Side-chain replacements in a nanobody against a CRM domain protein

The target was a CRM domain-containing protein from Lactobacillaceae, and the sequence used may represent just one domain of it. The site was a surface formed mainly by helices and their adjoining loops, with a small contribution from a strand.

Target sequence: MITGKQKRYLKAQAHSMRPVFQIGKEGLTDEWFEQVGHALEKRELLKVNVLQGAMLEAKEAAAAITANSEITVVQVIGHVLVLYRQAQDPKNRQISTSLQKITQHKR

The binder was a nanobody, a single antibody domain with three variable loops called CDR1, CDR2 and CDR3.

Starting sequence: QLQLQESGPGLVKPSETLSLTCTVSGGSIGKWHSLWGWIRQPPGKGLEWIGHINYSGNTKYNPSLENRVTISVDTSKNQFSLKLSSVTAADTAVYYCARVRIYPGRGLIVLIDYRGQGTLVTVSS

The two are predicted to dock like this:
Amino acid sequence: MITGKQKRYLKAQAHSMRPVFQIGKEGLTDEWFEQVGHALEKRELLKVNVLQGAMLEAKEAAAAITANSEITVVQVIGHVLVLYRQAQDPKNRQISTSLQKITQHKR
Amino acid sequence: QLQLQESGPGLVKPSETLSLTCTVSGGSIGKWHSLWGWIRQPPGKGLEWIGHINYSGNTKYNPSLENRVTISVDTSKNQFSLKLSSVTAADTAVYYCARVRIYPGRGLIVLIDYRGQGTLVTVSS
């Protein structure tokens, strides 16, 4: 679980990002999770866009992503989801390393 | 193609622990977006969700059973397991292992992608 301060940091880091994946008519398939998961392993933070023709609204997609995976939904902005997951490979942990520093300064 | 197979004793005495194992083939249990669950069907009744576990060991259980249920995963053997303690005749059912998806829209929806053939467990003296 991330703190409010950590959430603000992630939102700031994502602000200028463009969505790199989409959720379409097929919804949240195994293939979708695999593709997004590989990207999160390299980037830890990315945006996805819920297409107007999708069967899931953005809030519903966010809830399903949370229920079926360990992806954190940082923010829902209209049809865009900001997604976070700490990389398993320590060499790829840049954003998550910065998040840990924010937590360590809680006094 | 993903296949799931239940194994374990078909007869368990009252007050003892029901123990089942699900062996997964044709795919990896260690996928980070996969939920592995146990469900059961008592004679003449509908399906009842028991609980599920993800690849990293995080569990969710049916509140009515949670005091008696343990679900475990062993990714090295591509298996996950169910232990249900202190069984009674009410626990007699066909038990299924499954891969599941959760859609928490209006009401909780648990979808079963793949399911084993099921194994009858009878609780009897």
């Amino acid at each position: 679980m991330i703190t409010g301060k950590q959430k603000r940091y992630l939102k700031a880091q994502a602000h200028s990002m463009r969505p790199v994946f989409q959720i379409g008519k097929e919804g949240l398939t195994d293939e979708w999770f695999e593709q997004v998961g590989h990207a999160l392993e390299k980037r830890e933070l990315l945006k996805v866009n819920v297409l107007q023709g999708a069967m899931l609204e953005a809030k519903e997609a966010a809830a399903a992503i949370t229920a079926n995976s360990e992806i954190t939904v940082v923010q829902v902005i209209g049809h865009v989801l900001v997604l976070y997951r700490q990389a398993q490979d320590p060499k790829n942990r840049q954003i998550s390393t910065s998040l840990q520093k924010i937590t360590q300064h809680k006094r | 193609q993903l296949q799931l197979q239940e194994s374990g004793p078909g007869l368990v005495k009252p007050s003892e622990t029901l123990s089942l194992t699900c062996t997964v083939s044709g795919g990896s249990i260690g996928k980070w977006h996969s939920l592995w669950g146990w469900i059961r069907q008592p004679p003449g009744k509908g399906l009842e969700w028991i609980g599920h576990i993800n690849y990293s060991g995080n569990t969710k259980y049916n509140p009515s059973l949670e005091n008696r249920v343990t679900i475990s995963v062993d990714t090295s053997k591509n298996q996950f397991s169910l232990k249900l303690s202190s069984v009674t005749a009410a626990d007699t059912a066909v038990y299924y292992c499954a891969r599941v998806r959760i859609y928490p829209g209006r009401g909780l929806i648990v979808l079963i992608d793949y399911r084993g053939q099921g194994t009858l467990v009878t609780v009897s003296s």

Residues are numbered sequentially along each chain, not by an antibody scheme. All structures and binding outcomes here were computed, not measured. Each trial was built on and compared with the baseline, meaning the best design up to that point.

Trial 1 made the replacement R101L in CDR3. The starting design had no reliably predicted position on the target, so the arginine had no assignable partners. With R101L swapped in, the nanobody ended up a weaker predicted binder, and the baseline stood. The variant could not be placed either, so contacts could not explain the cost of trading a positive charge for a hydrophobic group.

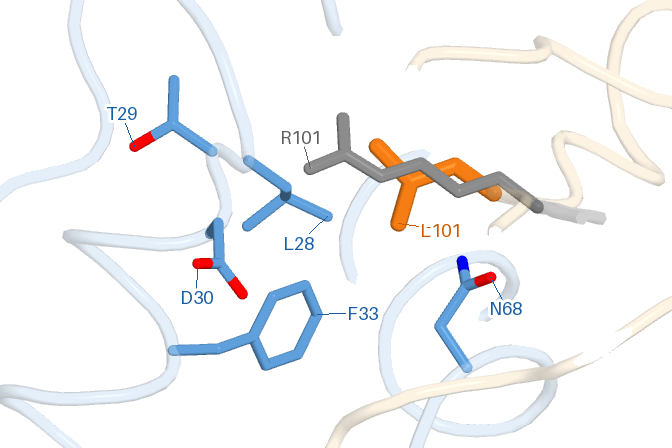
R101L is shown with target L28, T29, D30, F33 and N68, with the old side chain in gray, the new one in orange and target residues in blue. Throughout, dashed lines are the polar contacts of just the one model drawn; a bond that most other predictions lack is treated as absent in the text.

Trial 2 tested I102N, at a neighboring CDR3 residue whose contacts were equally unknown. Following I102N, the binder was expected to hold the target less tightly, and the replacement was set aside. Its placement remained uncertain, though the result may reflect a preference for a nonpolar side chain here.

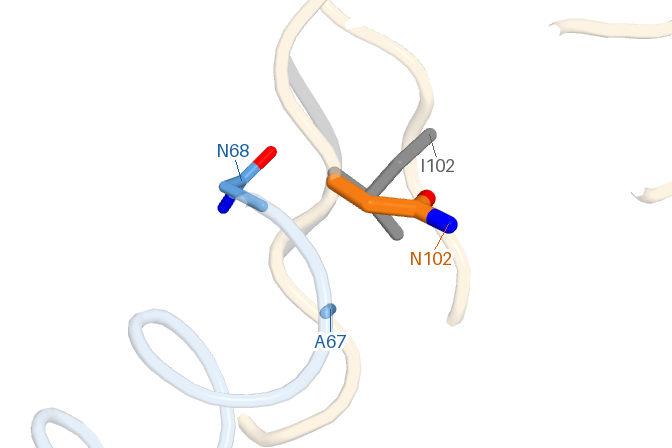
I102N is shown beside target A67 and N68.

Trial 3 introduced S34P in CDR1, again with no dependable view of the old residue's partners. Predicted binding, given S34P, dropped, and serine stayed. No convincing arrangement of the complex emerged. Proline restricts the backbone and lacks an amide hydrogen, so it may have distorted the loop.

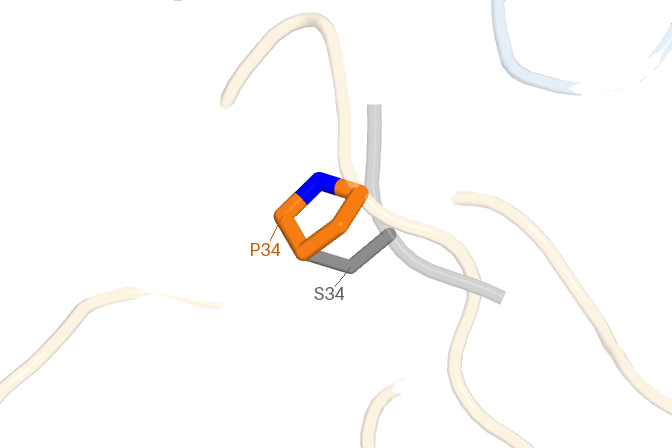
S34P is shown with no target residue near enough to draw.

Trial 4 tried I102V, shortening the isoleucine of the still unplaced binder by one carbon. I102V was favorable for predicted binding and entered the baseline. The complex could now be modelled with confidence: V102 rested against target A67, and its backbone formed a hydrogen bond to target N68. Taken with the asparagine result, this suggested a position suited to a compact nonpolar group.

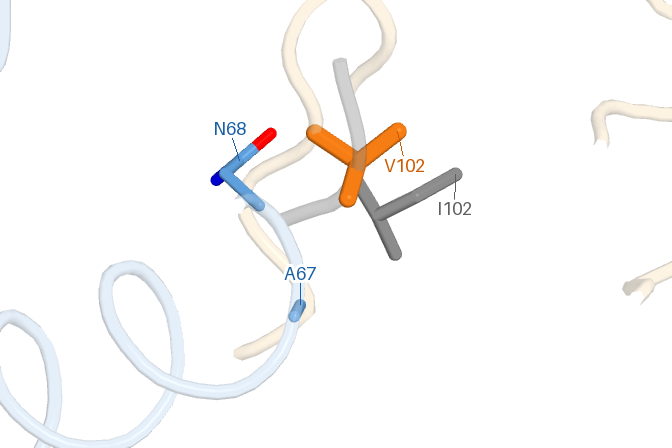
I102V is shown beside target A67 and N68.

Trial 5 made H33Y in CDR1, where histidine touched target F33, E34 and S69 and hydrogen-bonded to E34. When H33Y was applied, computed binding went up, and the replacement was kept. Tyrosine preserved the hydrogen bond and lay against target D30, F33 and E34. Binder R101 gained a salt bridge to target D30 and contact with target F33 and N68, while binder W32 lost contact with target E70. The larger ring may have helped by reseating both loops.

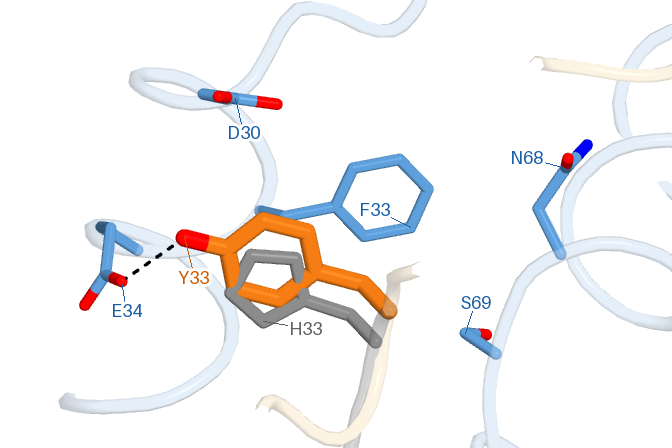
H33Y is shown among target D30, F33, E34, N68 and S69.

Trial 6 tested W32F in CDR1. The tryptophan lay against target F33, G37, S69, I71 and R85. With phenylalanine swapped in, the design was predicted to bind much like the baseline, which was retained. F32 reached the same residues and added a hydrogen bond between its backbone and that of target E70. A smaller aromatic ring apparently covered this patch adequately.

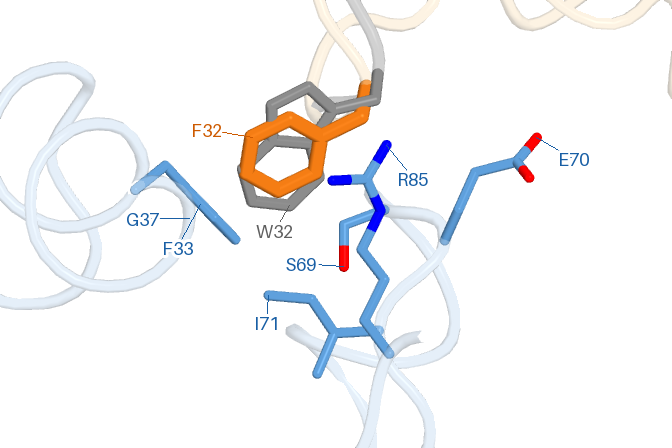
W32F is shown with target F33, G37, S69, E70, I71 and R85.

Trial 7 made S34A, at a serine that only grazed target N68. Following S34A, the binder was predicted to bind more tightly, and alanine was carried forward. It too only grazed N68. Binder K31 lost a salt bridge to target E34, and binder R101 lost its packing against target F33 and N68, so the contacts did not explain the gain. Alanine may have supported a useful loop shape that proline could not.

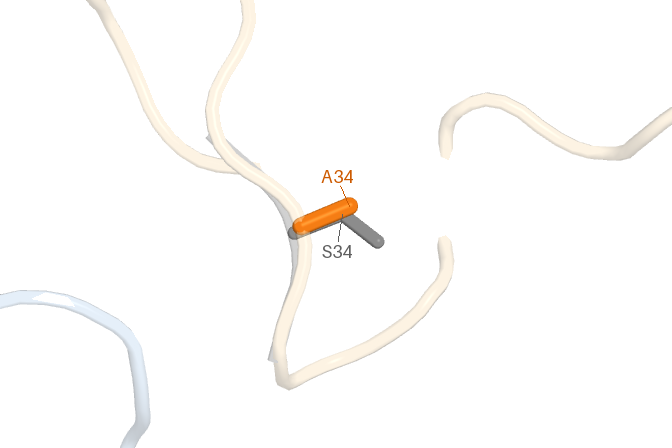
S34A is shown with no target residue within drawing range.

Trial 8 combined W32V/N54H. Binder W32 covered the patch around target F33 and I71, while N54 in CDR2 hydrogen-bonded to target E70. Modelled binding, given this pair, dropped sharply, and neither replacement was kept. The binder no longer had a reliable placement. Losing the aromatic ring was a plausible cause, but its effect could not be separated from that of N54H.

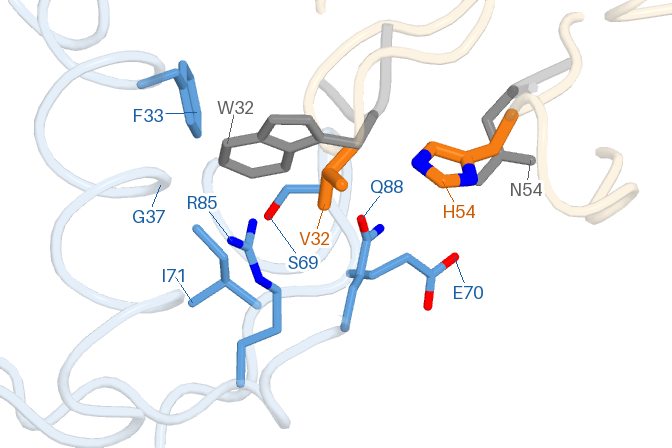
W32V/N54H is shown with target F33, G37, S69, E70, I71, R85 and Q88.

Trial 9 introduced Y55R in CDR2, where tyrosine leaned on target E70. Y55R was strongly favorable for predicted binding and joined the baseline. Arginine formed a salt bridge with E70, although it also approached the positive target R85. Binder W32 gained packing and a backbone hydrogen bond with E70, and binder Y33 reached target S69, while binder N54 and S56 lost their hydrogen bonds to E70. The charge pair and closer CDR1 fit probably outweighed those losses and any repulsion.

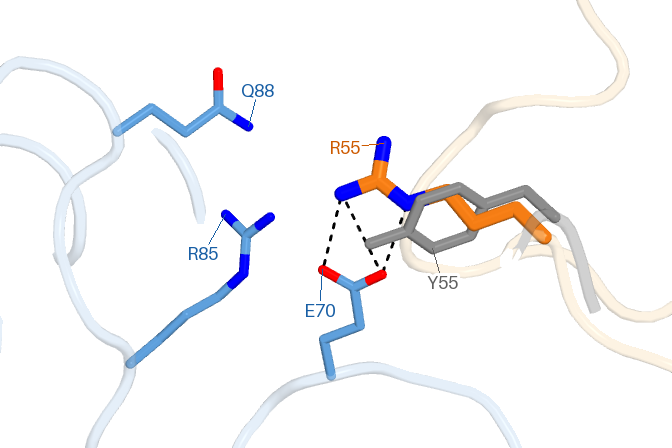
Y55R is shown with target E70, R85 and Q88.

Trial 10 tested P104D in CDR3, where proline sat against target A63, A64 and A67. When P104D was applied, predicted binding went down, so proline stayed. Aspartate merely brushed A63, and binder D113 was no longer close to the like-charged target D30. A patch of alanine methyl groups offers a carboxylate nothing in exchange for its surrounding water, which likely made the nonpolar ring a better match.

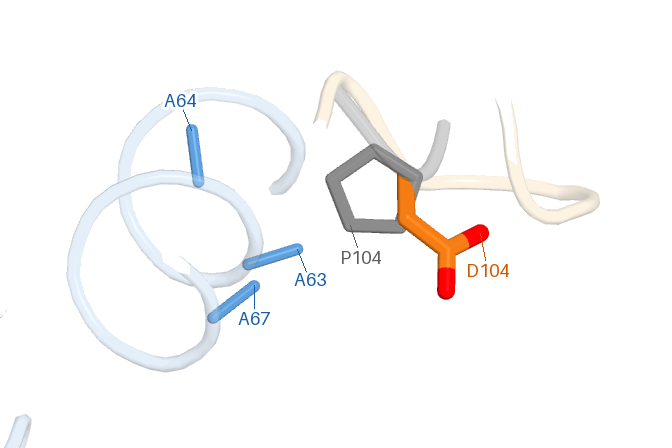
P104D is shown beside target A63, A64 and A67.

Trial 11 paired W32M/L35F in CDR1. Binder W32 held its broad patch and the backbone bond to target E70, and binder L35 touched target N68. With both swapped in, the nanobody ended up a far weaker predicted binder, and the baseline stood. The complex could not be modelled with confidence. Either the lost ring at position 32 or the added bulk at 35 could have been responsible.

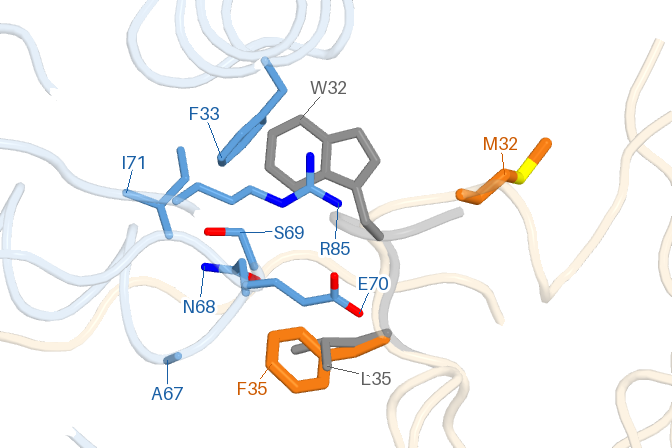
W32M/L35F is shown laid onto the earlier design's pose, with target F33, A67, N68, S69, E70, I71 and R85.

Trial 12 made S56R/D113L. In CDR2, S56 scarcely reached target E70, and in CDR3, D113 sat near the similarly negative target D30. Following S56R/D113L, the binder was expected to bind more tightly, and both replacements were kept. R56 lay against E70 and formed a salt bridge with it, L113 made no consistent target contact, and binder Y33 lost touch with target S69. Added attraction, relieved repulsion or both could have produced the gain.

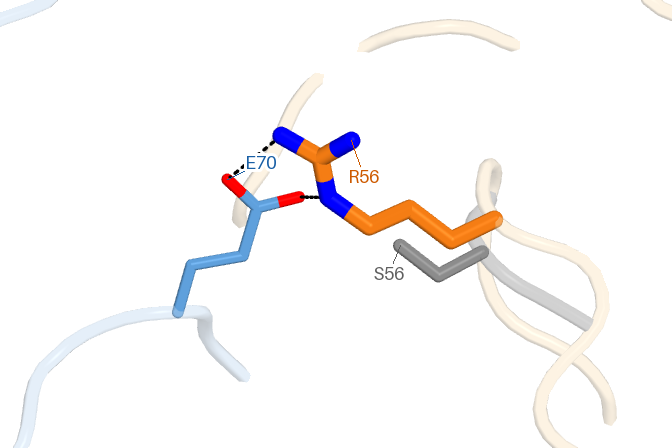
S56R is shown beside target E70.

Trial 13 tried V100N in CDR3, where valine made only glancing contact with target N68. Computed binding, given V100N, stayed about level, and valine was retained. Asparagine made the same marginal contact, suggesting that this side chain contributed little to the interface.

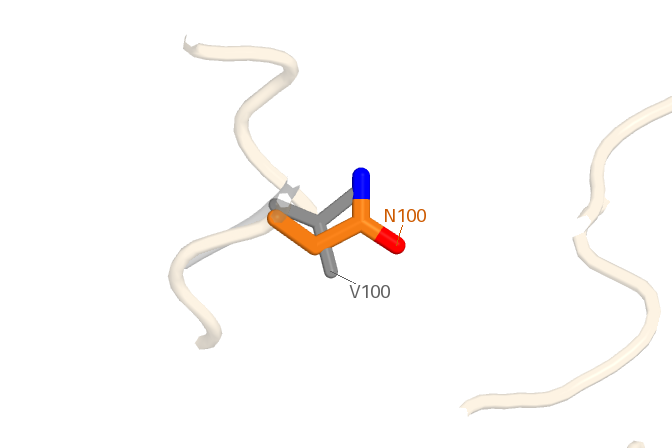
V100N is shown with no target residue close enough to include.

Trial 14 tested V102P, at the valine that touched target A67 and bonded through its backbone to target N68. V102P was strongly unfavorable for predicted binding and was discarded. Proline kept both interactions and also pressed on N68, but binder P104 lost contact with target A64, and binder R55 moved away from target R85. These small shifts hardly explained so large a loss, which may have come from strain in CDR3.

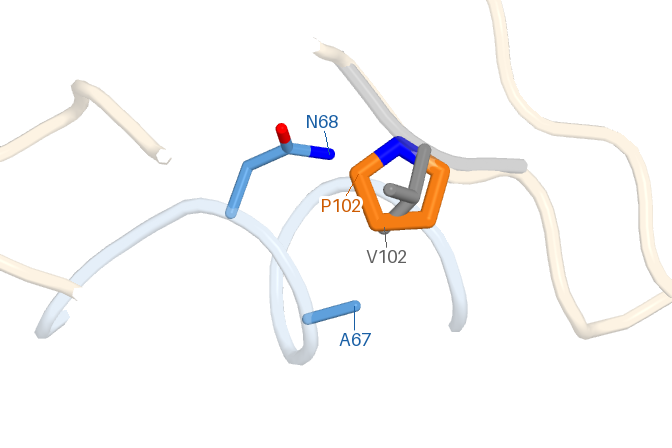
V102P is shown beside target A67 and N68.

Trial 15 made R56K, at the arginine that lay against target E70 in a salt bridge. When R56K was applied, predicted binding stayed roughly flat, and arginine remained. Lysine still touched E70 but formed no salt bridge. That particular bond therefore seemed dispensable, at least with a positive charge still nearby.

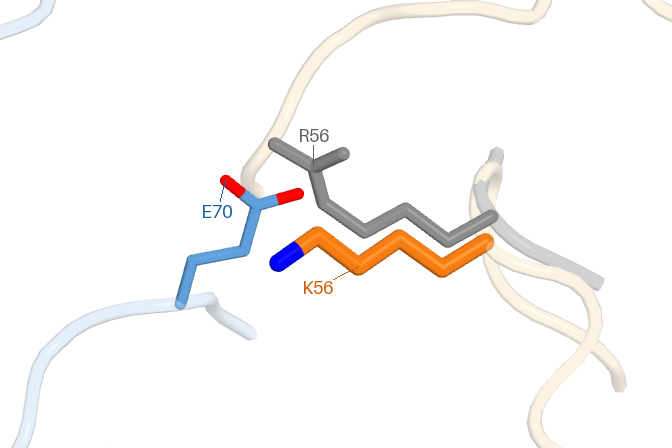
R56K is shown beside target E70.

Trial 16 introduced L35Y, where leucine rested on target N68. With tyrosine swapped in, the design ended up a much weaker predicted binder, so leucine stayed. Y35 touched target A67 and N68 and hydrogen-bonded to the A67 backbone, while binder P104 lost target A64 and binder R55 shifted away from target R85. The bulky ring may have gained local contacts at the expense of the wider fit.

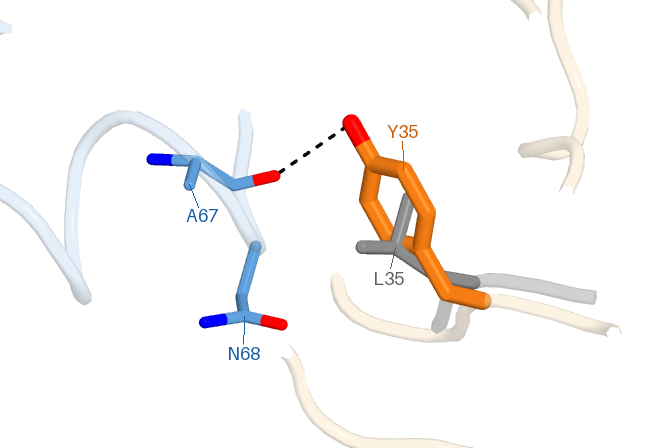
L35Y is shown beside target A67 and N68.

Trial 17 tested W32N, at the tryptophan spanning target F33, G37, S69, E70, I71 and R85. Following W32N, the binder was predicted to bind less tightly, and tryptophan was retained. Asparagine found no lasting partner, binder V102 lost target A67, and binder R55 no longer neared target R85. Since phenylalanine had been tolerated, the missing feature was probably a broad nonpolar face.

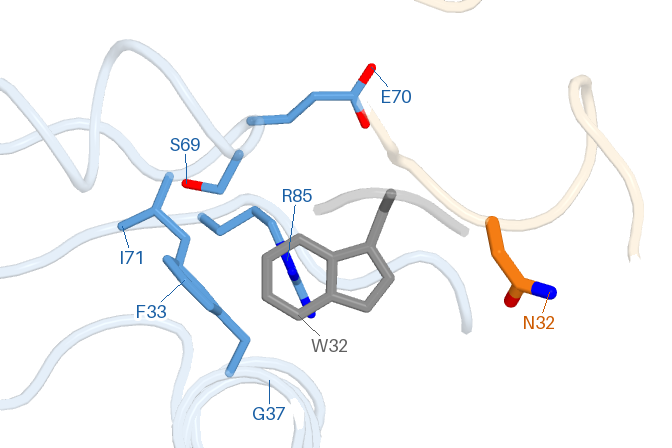
W32N is shown with target F33, G37, S69, E70, I71 and R85.

Trial 18 made L35I, again at the leucine touching target N68. Modelled binding, given L35I, stayed about level, and the baseline was unchanged. Isoleucine kept that contact, consistent with a space suited to a medium aliphatic side chain of either branching pattern.

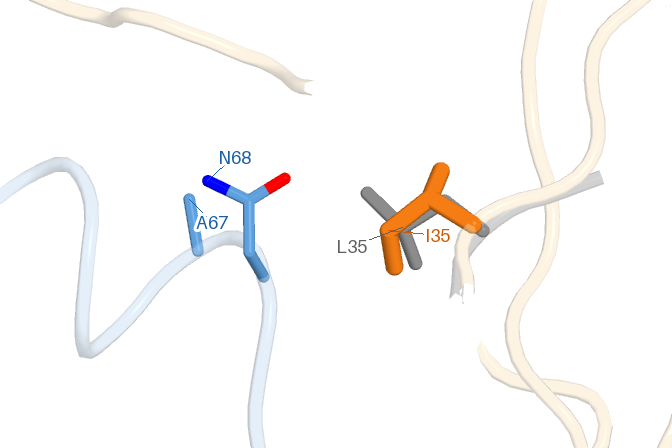
L35I is shown beside target A67 and N68.

Trial 19 tried R106M in CDR3, where arginine formed a salt bridge with target E60. R106M was roughly neutral for predicted binding and was not adopted. Methionine only skimmed E60, and binder V102 lost contact with target A67. The salt bridge seemed to add little, as can happen when water competes for both charges.

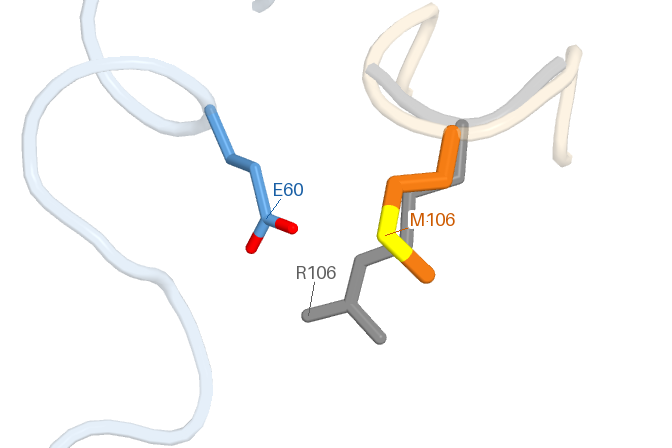
R106M is shown beside target E60.

The best design overall came from trial 12 and carried H33Y/S34A/Y55R/S56R/I102V/D113L. Its predicted binding was far better than that of the start, and its interface was modelled with confidence.

Final sequence: QLQLQESGPGLVKPSETLSLTCTVSGGSIGKWYALWGWIRQPPGKGLEWIGHINRRGNTKYNPSLENRVTISVDTSKNQFSLKLSSVTAADTAVYYCARVRVYPGRGLIVLILYRGQGTLVTVSS

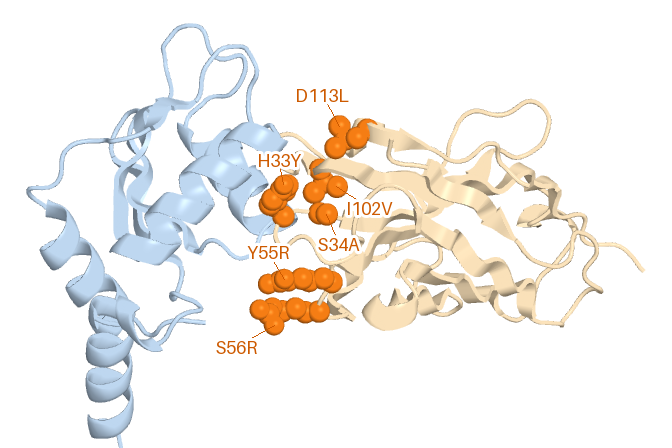
The whole final complex is shown with the target in pale blue, the binder in pale orange and the side chains that differ from the start as orange spheres.

Against this target, the predictions favor two aromatic residues in CDR1. Binder position 32 suits tryptophan or phenylalanine over the patch around target F33 and I71, and position 33 suits a tyrosine that hydrogen-bonds to target E34. Beside them, the binder does best with alanine at 34 and with leucine or isoleucine at 35, against target N68.

They also favor positive charge facing the acidic target residues E70 and D30. The clearest case is binder R55 opposite E70, accompanied by arginine or lysine at 56. Binder R99 and R101 both paired with D30 in the final model, although only R101 was tested. Along the target's alanine-rich helix, the preference is for compact nonpolar residues, with valine at binder position 102 and proline at 104. Between them, the untested Y103 rested on target L56 and A64. Binder positions 100 and 106 appear more forgiving.

The predictions argue against small polar or acidic replacements at binder positions 32, 102 and 104, leucine at 101, a bulky ring such as tyrosine at 35, and proline at 34 or 102. They favor side chains that match the local chemistry and leave the neighboring loops seated, even over alternatives that make more contacts of their own.